Target, the inhibitor of cysteine peptidase from Arthrobacter: MPVHVITVKSGELFIIELPANPSTGYQWSVVDVPHALELVEEHFTPAITGTTAAGVPAAVGSGGIHTFNFMANGTGEVEIQFDLKRVWESEAIERRKFTVLVS
Starting binder, a nanobody: QVQLQESGGGLVQAGGSLRLSCAVSGSTSNILFMDWYRQAPGKQRELVASLLSGGHTHYADSVKGRFTITRDNAKNTVYLQMNSLKPEDTAVYYCHAEGFRISFSAGAYDYWGQGTQVTVSS

Computed backbone of the complex, before any changes:
């Protein structure tokens, strides 16, 4: 798994946006929120594939973006982990880790 | 930038088989999922297959048991094996990549190939 590093200052917001498709039953969740961070908000936005005034057809069965909005409250190096799994299953099929450096 | 190049489309008789390929190149570190979509004339684009993580897959009901999505990591290529083809499978097939983003990242959430035509004759 690639490791990604996010650098933020204490008191700043930052966002992690993960692709998701609820029609598959798989959903992202954060495993633990480190003490230096606060999960302020999360939401899902369907993919922009719908018909517009330009006539672009919508995609059937498409997914979207799951947005996680964090506040950096402390300082230091912490790690966020996201698991992709079905709610009724115990095992994640994907885990993504982000290293957050808060100064 | 991620570039997707489909190949393997063509004309095939009903009941036949065809394998589509999608070569993936460029900066792929943020790509999480690979998908195939299709669009028949006058219809909405529809999801056909998704390759998630750990070998997990998802298929549209209309293709379950007939189509298989796979990946060759050494060749950085995604495949769609299509068996027992029907005239209703006639469409342009698109390769699609889905990535994550962080607040300051440039780039798109997703990338599309140009499409490859599959025509199934009766």
């Amino acid at each position: 798994m690639p490791v990604h590093v996010i650098t933020v200052k204490s008191g700043e917001l930052f966002i992690i946006e993960l692709p998701a498709n609820p029609s598959t039953g798989y959903q992202w969740s954060v495993v633990d929120v480190p003490h230096a961070l606060e999960l302020v908000e999360e939401h899902f936005t369907p993919a922009i594939t719908g018909t517009t005034a330009a006539g672009v057809p919508a995609a059937v069965g498409s997914g979207g973006i799951h947005t996680f909005n964090f506040m950096a409250n402390g300082t230091g190096e912490v790690e966020i982990q996201f698991d992709l799994k079905r709610v009724w299953e115990s095992e994640a099929i994907e885990r993504r880790k982000f290293t957050v450096l808060v100064s | 930038q991620v570039q997707l190049q489909e190949s393997g489309g063509g004309l095939v008789q009903a009941g036949g088989s065809l394998r589509l390929s999608c070569a993936v190149s460029g900066s792929t570190s943020n790509i999480l999922f690979m998908d195939w979509y299709r669009q028949a004339p006058g219809k909405q684009r529809e999801l056909v297959a998704s390759l998630l993580s750990g070998g997990h897959t998802h298929y549209a009901d209309s293709v379950k048991g007939r189509f298989t999505i796979t990946r060759d990591n050494a060749k950085n290529t995604v495949y769609l094996q299509m068996n027992s083809l029907k005239p209703e499978d006639t469409a342009v097939y698109y390769c699609h990549a889905e990535g994550f983003r962080i607040s300051f990242s440039a780039g798109a959430y997703d990338y599309w190939g140009q499409g490859t035509q599959v025509t199934v004759s009766s």

Both chains are numbered sequentially as shown. The target's site is mostly strand. Its greasy surface includes Ile6, Phe14, Leu18, Pro19, Trp28, Ile65, Leu84, Ile93 and Phe98, and charged Glu17, Glu94 and Arg96 sit among these residues. A nearby loop, Pro57 to Ser62, meets the binder's framework. At the start, the binder's CDR3 runs along target residues 15 to 17 with backbone hydrogen bonds, while CDR1 and CDR2 cover Pro19, Trp28, Ile93 and Glu94. Every structure and outcome here is computed, not measured, and the predicted effects on binding may be mistaken. Each candidate is built on the running best, which at first is the starting binder.

Problem: The first candidate makes four changes: leucine 32 to arginine in CDR1, and serine 53 to tryptophan, glycine 54 to methionine and histidine 56 to valine in CDR2. Leu32 covers the target's Pro19, Trp28 and Arg96; Ser53 hydrogen-bonds to Glu94; Gly54 only grazes Ile93, and His56 rests on it. Would you keep this variant or drop it?

Solution: Drop it; predicted binding suffers badly, and the starting binder stays the running best. The model finds no placement it can trust, so there are no new contacts to read. Arginine 32 would bring positive charge close to the target's Arg96, which may hurt, but the four changes can't be separated.

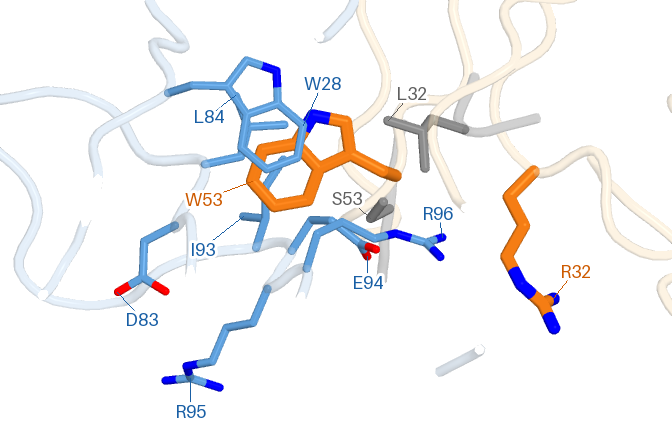
Leucine 32 to arginine and serine 53 to tryptophan, laid onto the earlier pose near the target's Trp28, Ile93, Glu94 and Arg96, with old side chains gray, new ones orange and target residues blue. Dashes in these pictures mark polar contacts in a single prediction; the text goes by what most predictions agree on, which may be fewer bonds.

Problem: The next candidate makes one change in CDR2, glycine 54 to alanine. Gly54 has only slight contact with the target's Ile93. If this variant were made, would it lose grip on the target?

Solution: No, its grip is predicted to tighten, and alanine 54 is carried forward. Ala54 itself makes no steady contact. Nearby, the binder's Ser53 swaps its hydrogen bond to Glu94 for one to the backbone of Ile93, and Phe33 now reaches Trp28. The gain may come from these small shifts, since the new methyl group touches little.

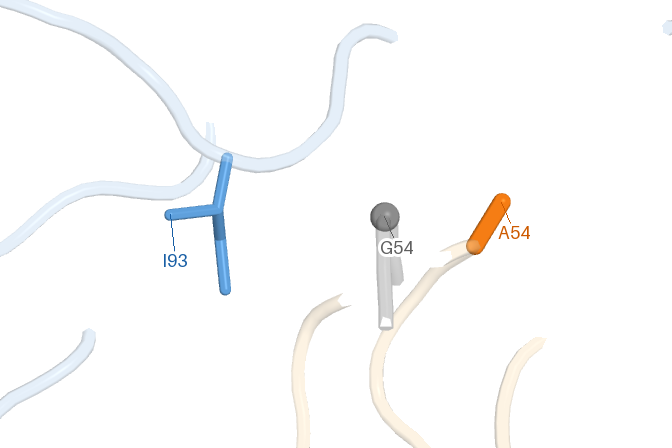
Glycine 54 to alanine, beside the target's Ile93.

Problem: This candidate makes four changes in CDR3: glycine 99 to alanine, arginine 101 to histidine, serine 103 to threonine and tyrosine 109 to glutamate. Gly99 skims Glu17 and Pro19. Arg101 forms a salt bridge with the target's Glu17 and pairs with its backbone. Ser103 hydrogen-bonds to the backbone of Ile15, and Tyr109 bonds to Glu17 and covers Ile65. After these changes, does predicted binding go down?

Solution: Yes, it goes down a long way, and the running best stands. The prediction gives no reliable placement. Glutamate 109 would set a negative charge near the target's negative Glu17, a likely handicap, though the blame can't be divided among the four.

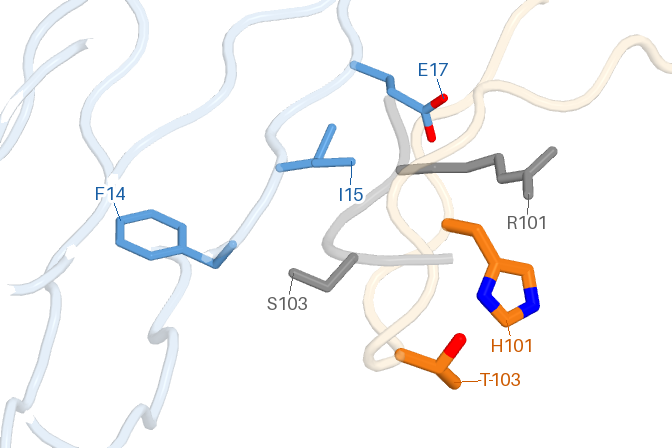
Arginine 101 to histidine and serine 103 to threonine, laid onto the earlier pose near the target's Phe14, Ile15 and Glu17.

Problem: Here the single change is leucine 32 to alanine, in CDR1. Leu32 lies against the target's Pro19, Trp28 and Arg96. Would you keep the variant or drop it?

Solution: Drop it; binding is predicted to suffer heavily, and Leu32 stays. Ala32 still meets Pro19, and its backbone hydrogen-bonds to Arg96, but the cover over Trp28 is gone. The smaller side chain probably leaves too little greasy surface here.

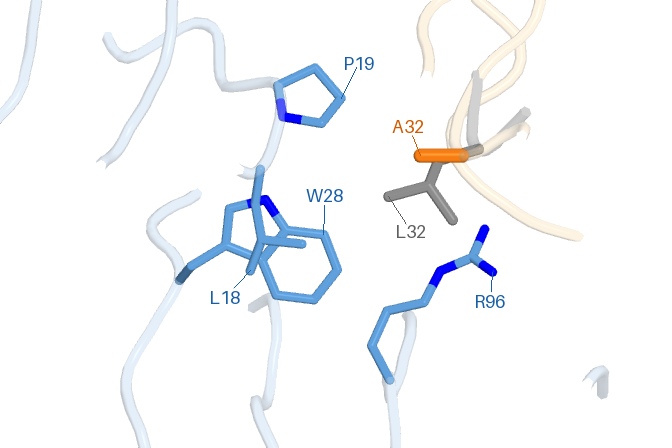
Leucine 32 to alanine, near the target's Leu18, Pro19, Trp28 and Arg96.

Problem: The next candidate combines leucine 32 to isoleucine, serine 53 to alanine, serine 103 to glutamate and phenylalanine 104 to leucine. Leu32 covers Pro19, Trp28 and Arg96. Ser53 bonds to the backbone of Ile93 and lies against Glu94, Ser103 bonds to the backbone of Ile15, and Phe104 leans on Ile15. Would this variant lose grip on the target?

Solution: Yes, its grip is predicted to loosen greatly, and none of the four is carried forward. Ile32 keeps all three of leucine's contacts. Ala53 still meets Glu94, Glu103 keeps only its backbone pairing with Ile15, and Leu104 merely brushes Ile6, Thr7 and Val8. Alanine's side chain can't hydrogen-bond, which may cost something at 53, but no single change can be blamed.

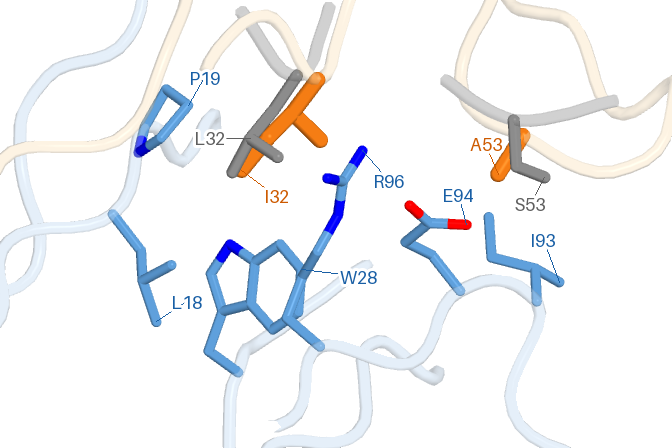
Leucine 32 to isoleucine and serine 53 to alanine, near the target's Pro19, Trp28, Ile93, Glu94 and Arg96.

Problem: This candidate changes isoleucine 102 to phenylalanine, in CDR3. Ile102 sits against the target's Ile6 and Phe98. After the change, is predicted binding going down?

Solution: Yes, it drops sharply, and Ile102 remains. The whole binder takes a different pose, with Phe102 against Pro19, Ala20, Asn21 and Leu84. The larger ring may not fit where isoleucine sat.

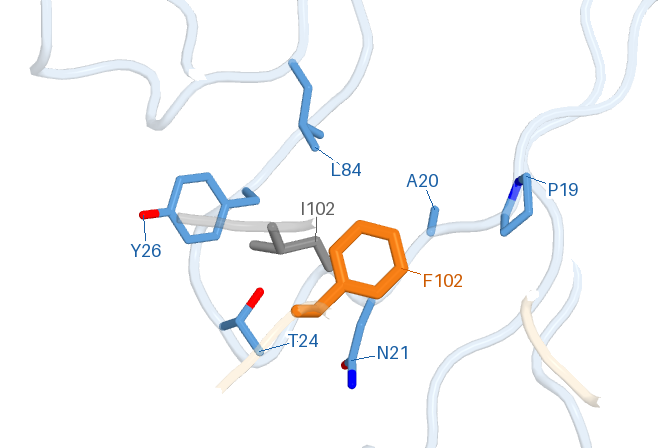
Isoleucine 102 to phenylalanine, with the old binder laid onto the new pose, near the target's Pro19, Ala20, Asn21 and Leu84.

Problem: The same position is changed again, this time isoleucine 102 to arginine. The old residue still covers Ile6 and Phe98. Would you keep this variant or drop it?

Solution: Drop it; predicted binding is much weaker, and the running best is unchanged. No dependable pose emerges. A charged side chain is probably a poor partner for two greasy target residues.

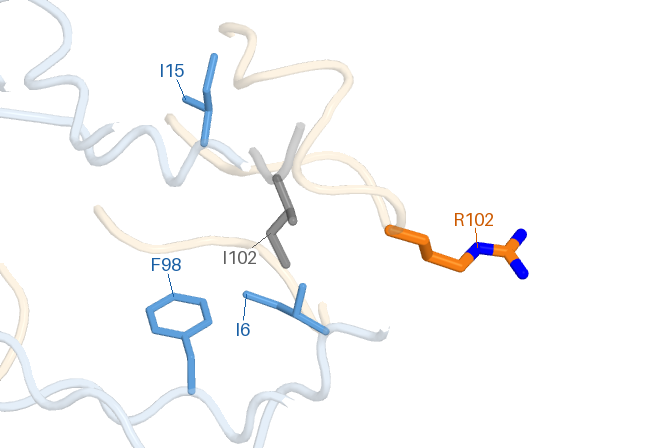
Isoleucine 102 to arginine, laid onto the earlier pose near the target's Ile6, Ile15 and Phe98.

Problem: Now glutamate 98, at the start of the binder's CDR3 contacts, becomes glycine. Glu98 touches only Pro19 on the target. If this variant were made, would its grip loosen?

Solution: Yes, by a large margin in the prediction, so Glu98 stays. The model can't place the variant with confidence. Glycine has no side chain to cover Pro19, yet losing that one contact hardly seems enough to explain so large a fall.

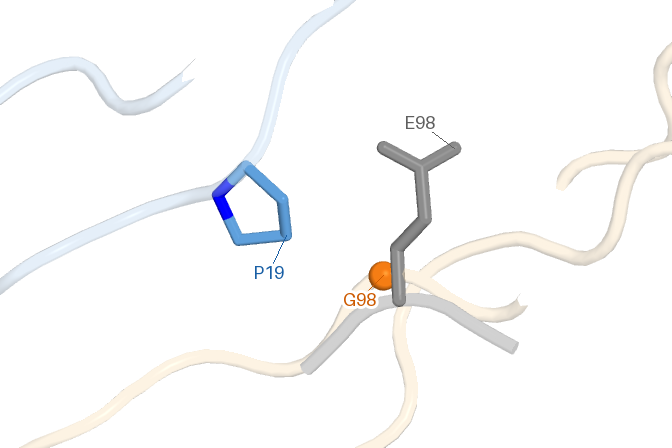
Glutamate 98 to glycine, near the target's Pro19.

Problem: Four changes come together: serine 29 to glutamate, glutamate 98 to proline, phenylalanine 100 to asparagine and isoleucine 102 to threonine. Ser29 grazes His4 and Glu98 meets Pro19. Phe100 covers His4, Leu18 and Phe98, and Ile102 covers Ile6 and Phe98. Does predicted binding go down?

Solution: Yes, far down, and the running best holds its place. There is again no placement worth reading. Asparagine and threonine are more polar than the residues they replace, which may suit this greasy patch poorly, but the four effects can't be told apart.

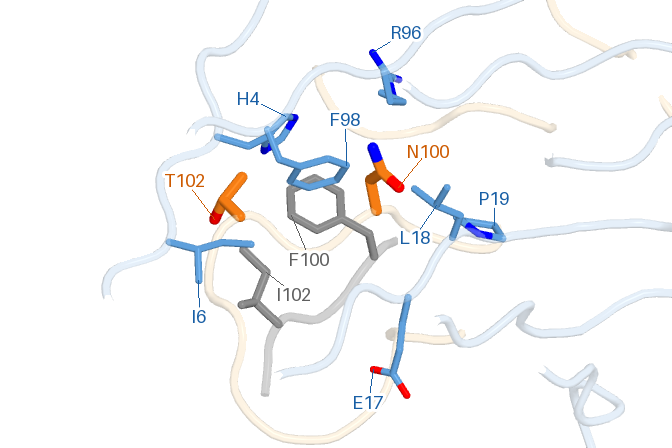
Phenylalanine 100 to asparagine and isoleucine 102 to threonine, near the target's His4, Ile6, Leu18 and Phe98.

Problem: One change in CDR2, leucine 52 to phenylalanine. Leu52 rests on the target's Tyr26 and Ile93. Would you keep it or drop it?

Solution: Drop it; binding is predicted to weaken, though not drastically, and Leu52 stays. Phe52 keeps both contacts and adds Leu84, while the neighboring Ser53 regains a hydrogen bond to Glu94. The contacts don't explain the loss.

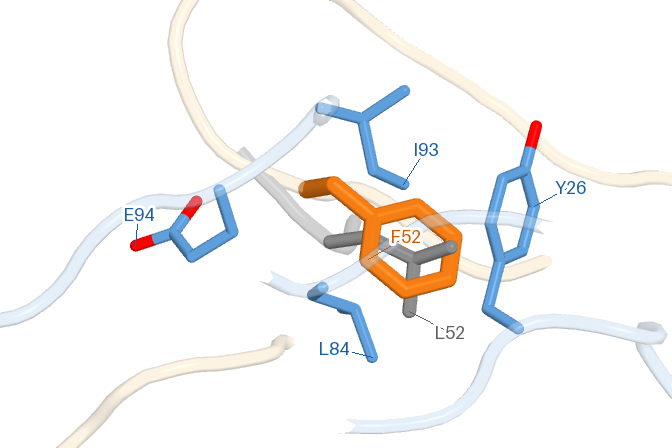
Leucine 52 to phenylalanine, near the target's Tyr26, Leu84, Ile93 and Glu94.

Problem: Leucine 32 to isoleucine returns, now alone. Leu32 covers Pro19, Trp28 and Arg96. Would this variant lose grip on the target?

Solution: No, its grip is expected to tighten, and isoleucine 32 joins alanine 54 in the running best. Ile32 touches the same three target residues. Next to it, Ile31 gains a backbone hydrogen bond to Arg96, and Phe33 trades Trp28 and Leu84 for Ala20. Isoleucine keeps the greasy character and size of leucine, so the gain may lie in these small adjustments.

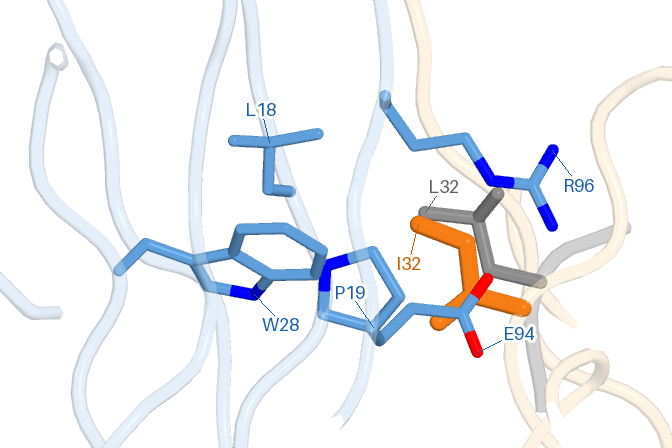
Leucine 32 to isoleucine, near the target's Pro19, Trp28 and Arg96.

Problem: The next candidate makes four changes: asparagine 30 to threonine, serine 53 to glycine, phenylalanine 100 to isoleucine and serine 103 to proline. Asn30 grazes His4 and Arg96. Ser53 bonds to Glu94 through its backbone and to Arg96. Phe100 covers His4, Leu18 and Phe98, and Ser103 bonds to the backbone of Ile15. After these changes, does predicted binding fall?

Solution: Yes, it falls steeply, and the running best is kept. The binder settles in another pose: Ile100 meets Pro19, Trp28 and Arg96, Pro103 meets Tyr26 and Ile93, and Thr30 and Gly53 hardly touch the target. Glycine and proline lack serine's hydrogen-bonding side chain, a possible part of the loss, but the changes aren't separated.

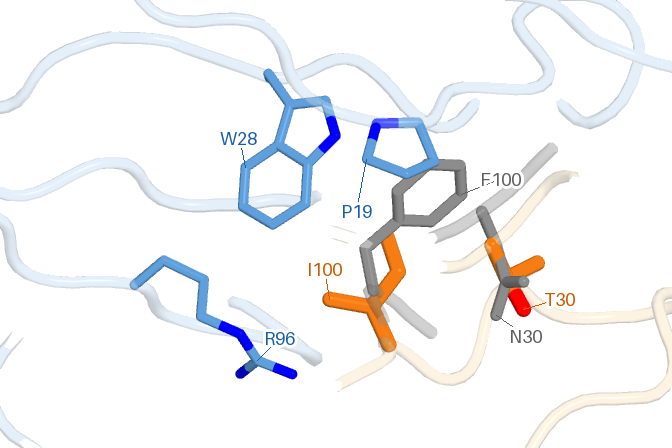
Phenylalanine 100 to isoleucine and asparagine 30 to threonine, with the old binder laid onto the new pose, near the target's Pro19, Trp28 and Arg96.

Problem: Another four: histidine 58 to aspartate, glutamate 98 to arginine, glycine 99 to valine and tyrosine 109 to asparagine. His58 meets Thr24, Glu98 meets Pro19, Gly99 grazes Pro19, and Tyr109 now covers only Ile65. Would you keep this variant or drop it?

Solution: Keep it; binding is predicted to improve, and all four changes are carried forward. Arg98 holds Pro19 and adds a hydrogen bond to the target's Asn21. Asn109 bonds to Glu17 and still covers Ile65. Asp58 and Val99 make only light contact. The two added polar contacts may help, but the credit belongs to the set.

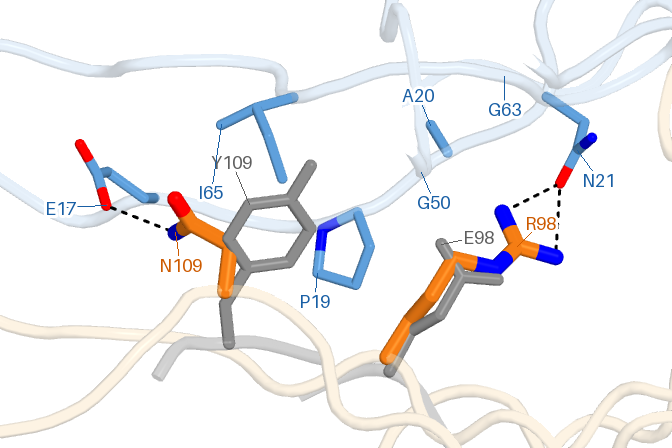
Glutamate 98 to arginine and tyrosine 109 to asparagine, near the target's Glu17, Pro19, Asn21 and Ile65.

Problem: This candidate changes phenylalanine 33 to valine, serine 103 to asparagine, asparagine 109 to aspartate and aspartate 110 to asparagine. Phe33 covers Pro19 and Ala20. Ser103 meets Phe14 and bonds to the backbone of Ile15, Asn109 bonds to Glu17 and covers Ile65, and Asp110 has no steady contact. Would its grip loosen?

Solution: Yes, severely, by the prediction, and the running best stays. Val33 keeps only Pro19, Asn103 only its backbone pairing with Ile15, and Asp109 only Ile65. Aspartate's negative charge probably sits badly near Glu17, though four changes share the result.

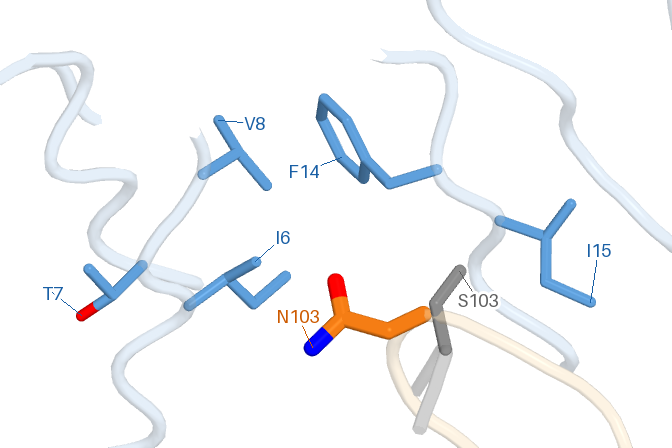
Serine 103 to asparagine, near the target's Ile6, Phe14 and Ile15.

Problem: Phenylalanine 33 is changed alone, to glycine. It covers the target's Pro19 and Ala20. After this change, is predicted binding going down?

Solution: Yes, very much so, and Phe33 stays. The model offers no firm pose. Removing the whole aromatic side chain likely strips away needed greasy contact.

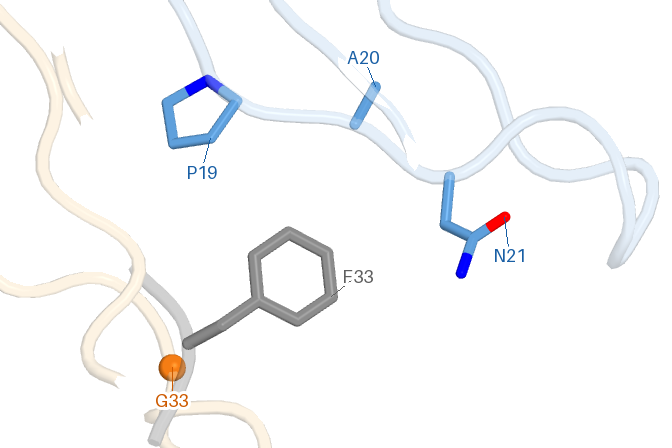
Phenylalanine 33 to glycine, near the target's Pro19, Ala20 and Asn21.

Problem: Serine 29 to asparagine, serine 53 to lysine, arginine 101 to proline and serine 103 to threonine are made together. Ser29 touches Pro2 and bonds to Arg96 through its backbone, and Ser53 bonds to Glu94 and Arg96. Arg101 holds Glu17 by salt bridge and backbone pairing, and Ser103 bonds to the backbone of Ile15. Would you keep the variant or drop it?

Solution: Drop it; predicted binding collapses, and the running best is untouched. No credible placement appears. Proline has no charge to offer Glu17, a likely cost, but it isn't isolated from the other three.

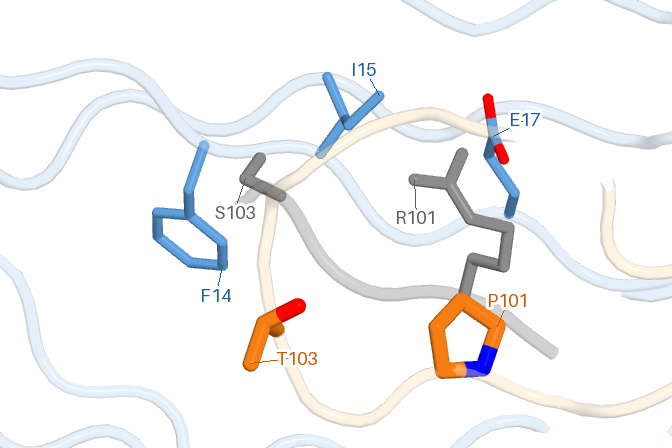
Arginine 101 to proline and serine 103 to threonine, laid onto the earlier pose near the target's Phe14, Ile15 and Glu17.

Problem: One change, alanine 54 to isoleucine, in CDR2. Ala54 now lies against the target's Glu94 and bonds to it through its backbone. Would this variant lose grip?

Solution: Yes, its grip is predicted to loosen, though moderately, and Ala54 stays. Ile54 touches Ile93 and Glu94, and Ser53 gains a hydrogen bond to Glu94, but residue 54's own backbone bond is lost. The bulkier side chain may be what disturbs it.

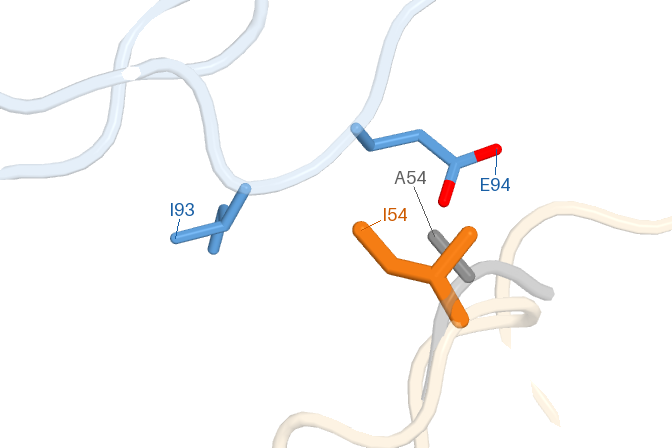
Alanine 54 to isoleucine, near the target's Ile93 and Glu94.

The best design overall is therefore the one carrying isoleucine 32, alanine 54, aspartate 58, arginine 98, valine 99 and asparagine 109, and it is predicted to bind far better than the starting binder: QVQLQESGGGLVQAGGSLRLSCAVSGSTSNIIFMDWYRQAPGKQRELVASLLSAGHTDYADSVKGRFTITRDNAKNTVYLQMNSLKPEDTAVYYCHARVFRISFSAGANDYWGQGTQVTVSS

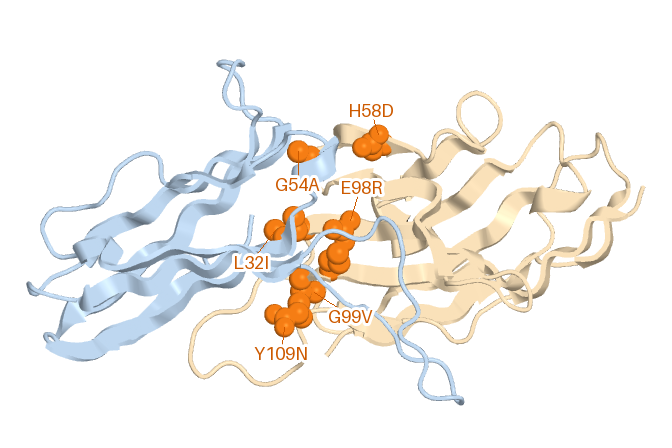
The whole final complex, target pale blue and binder pale orange, with the side chains that differ from the start as orange spheres.

What does this target want from a binder? The predictions favor greasy side chains of the right size over its greasy strands. Position 32 favors isoleucine over leucine, and alanine is much too small. Position 33 needs more than glycine, and phenylalanine serves well. Position 102 favors isoleucine over either phenylalanine or arginine. At 52, leucine is preferred to phenylalanine, and at 54 alanine does better than glycine or isoleucine. Phe100 covers His4, Leu18 and Phe98 throughout, but its replacements were tried only in groups.

Around Glu17, the predictions favor keeping Arg101 for its salt bridge and asparagine at 109. Acidic residues at 109 appear only in failing groups, so avoiding them is sensible but unproven. Ser103, bonded to the backbone of Ile15, is also best left alone, since every group that changes it does much worse. At 98, glycine is clearly unfavorable, while arginine, reaching Pro19 and Asn21, belongs to a successful group. Above all, avoid stripping side chains from the greasy contacts or placing charge at 102.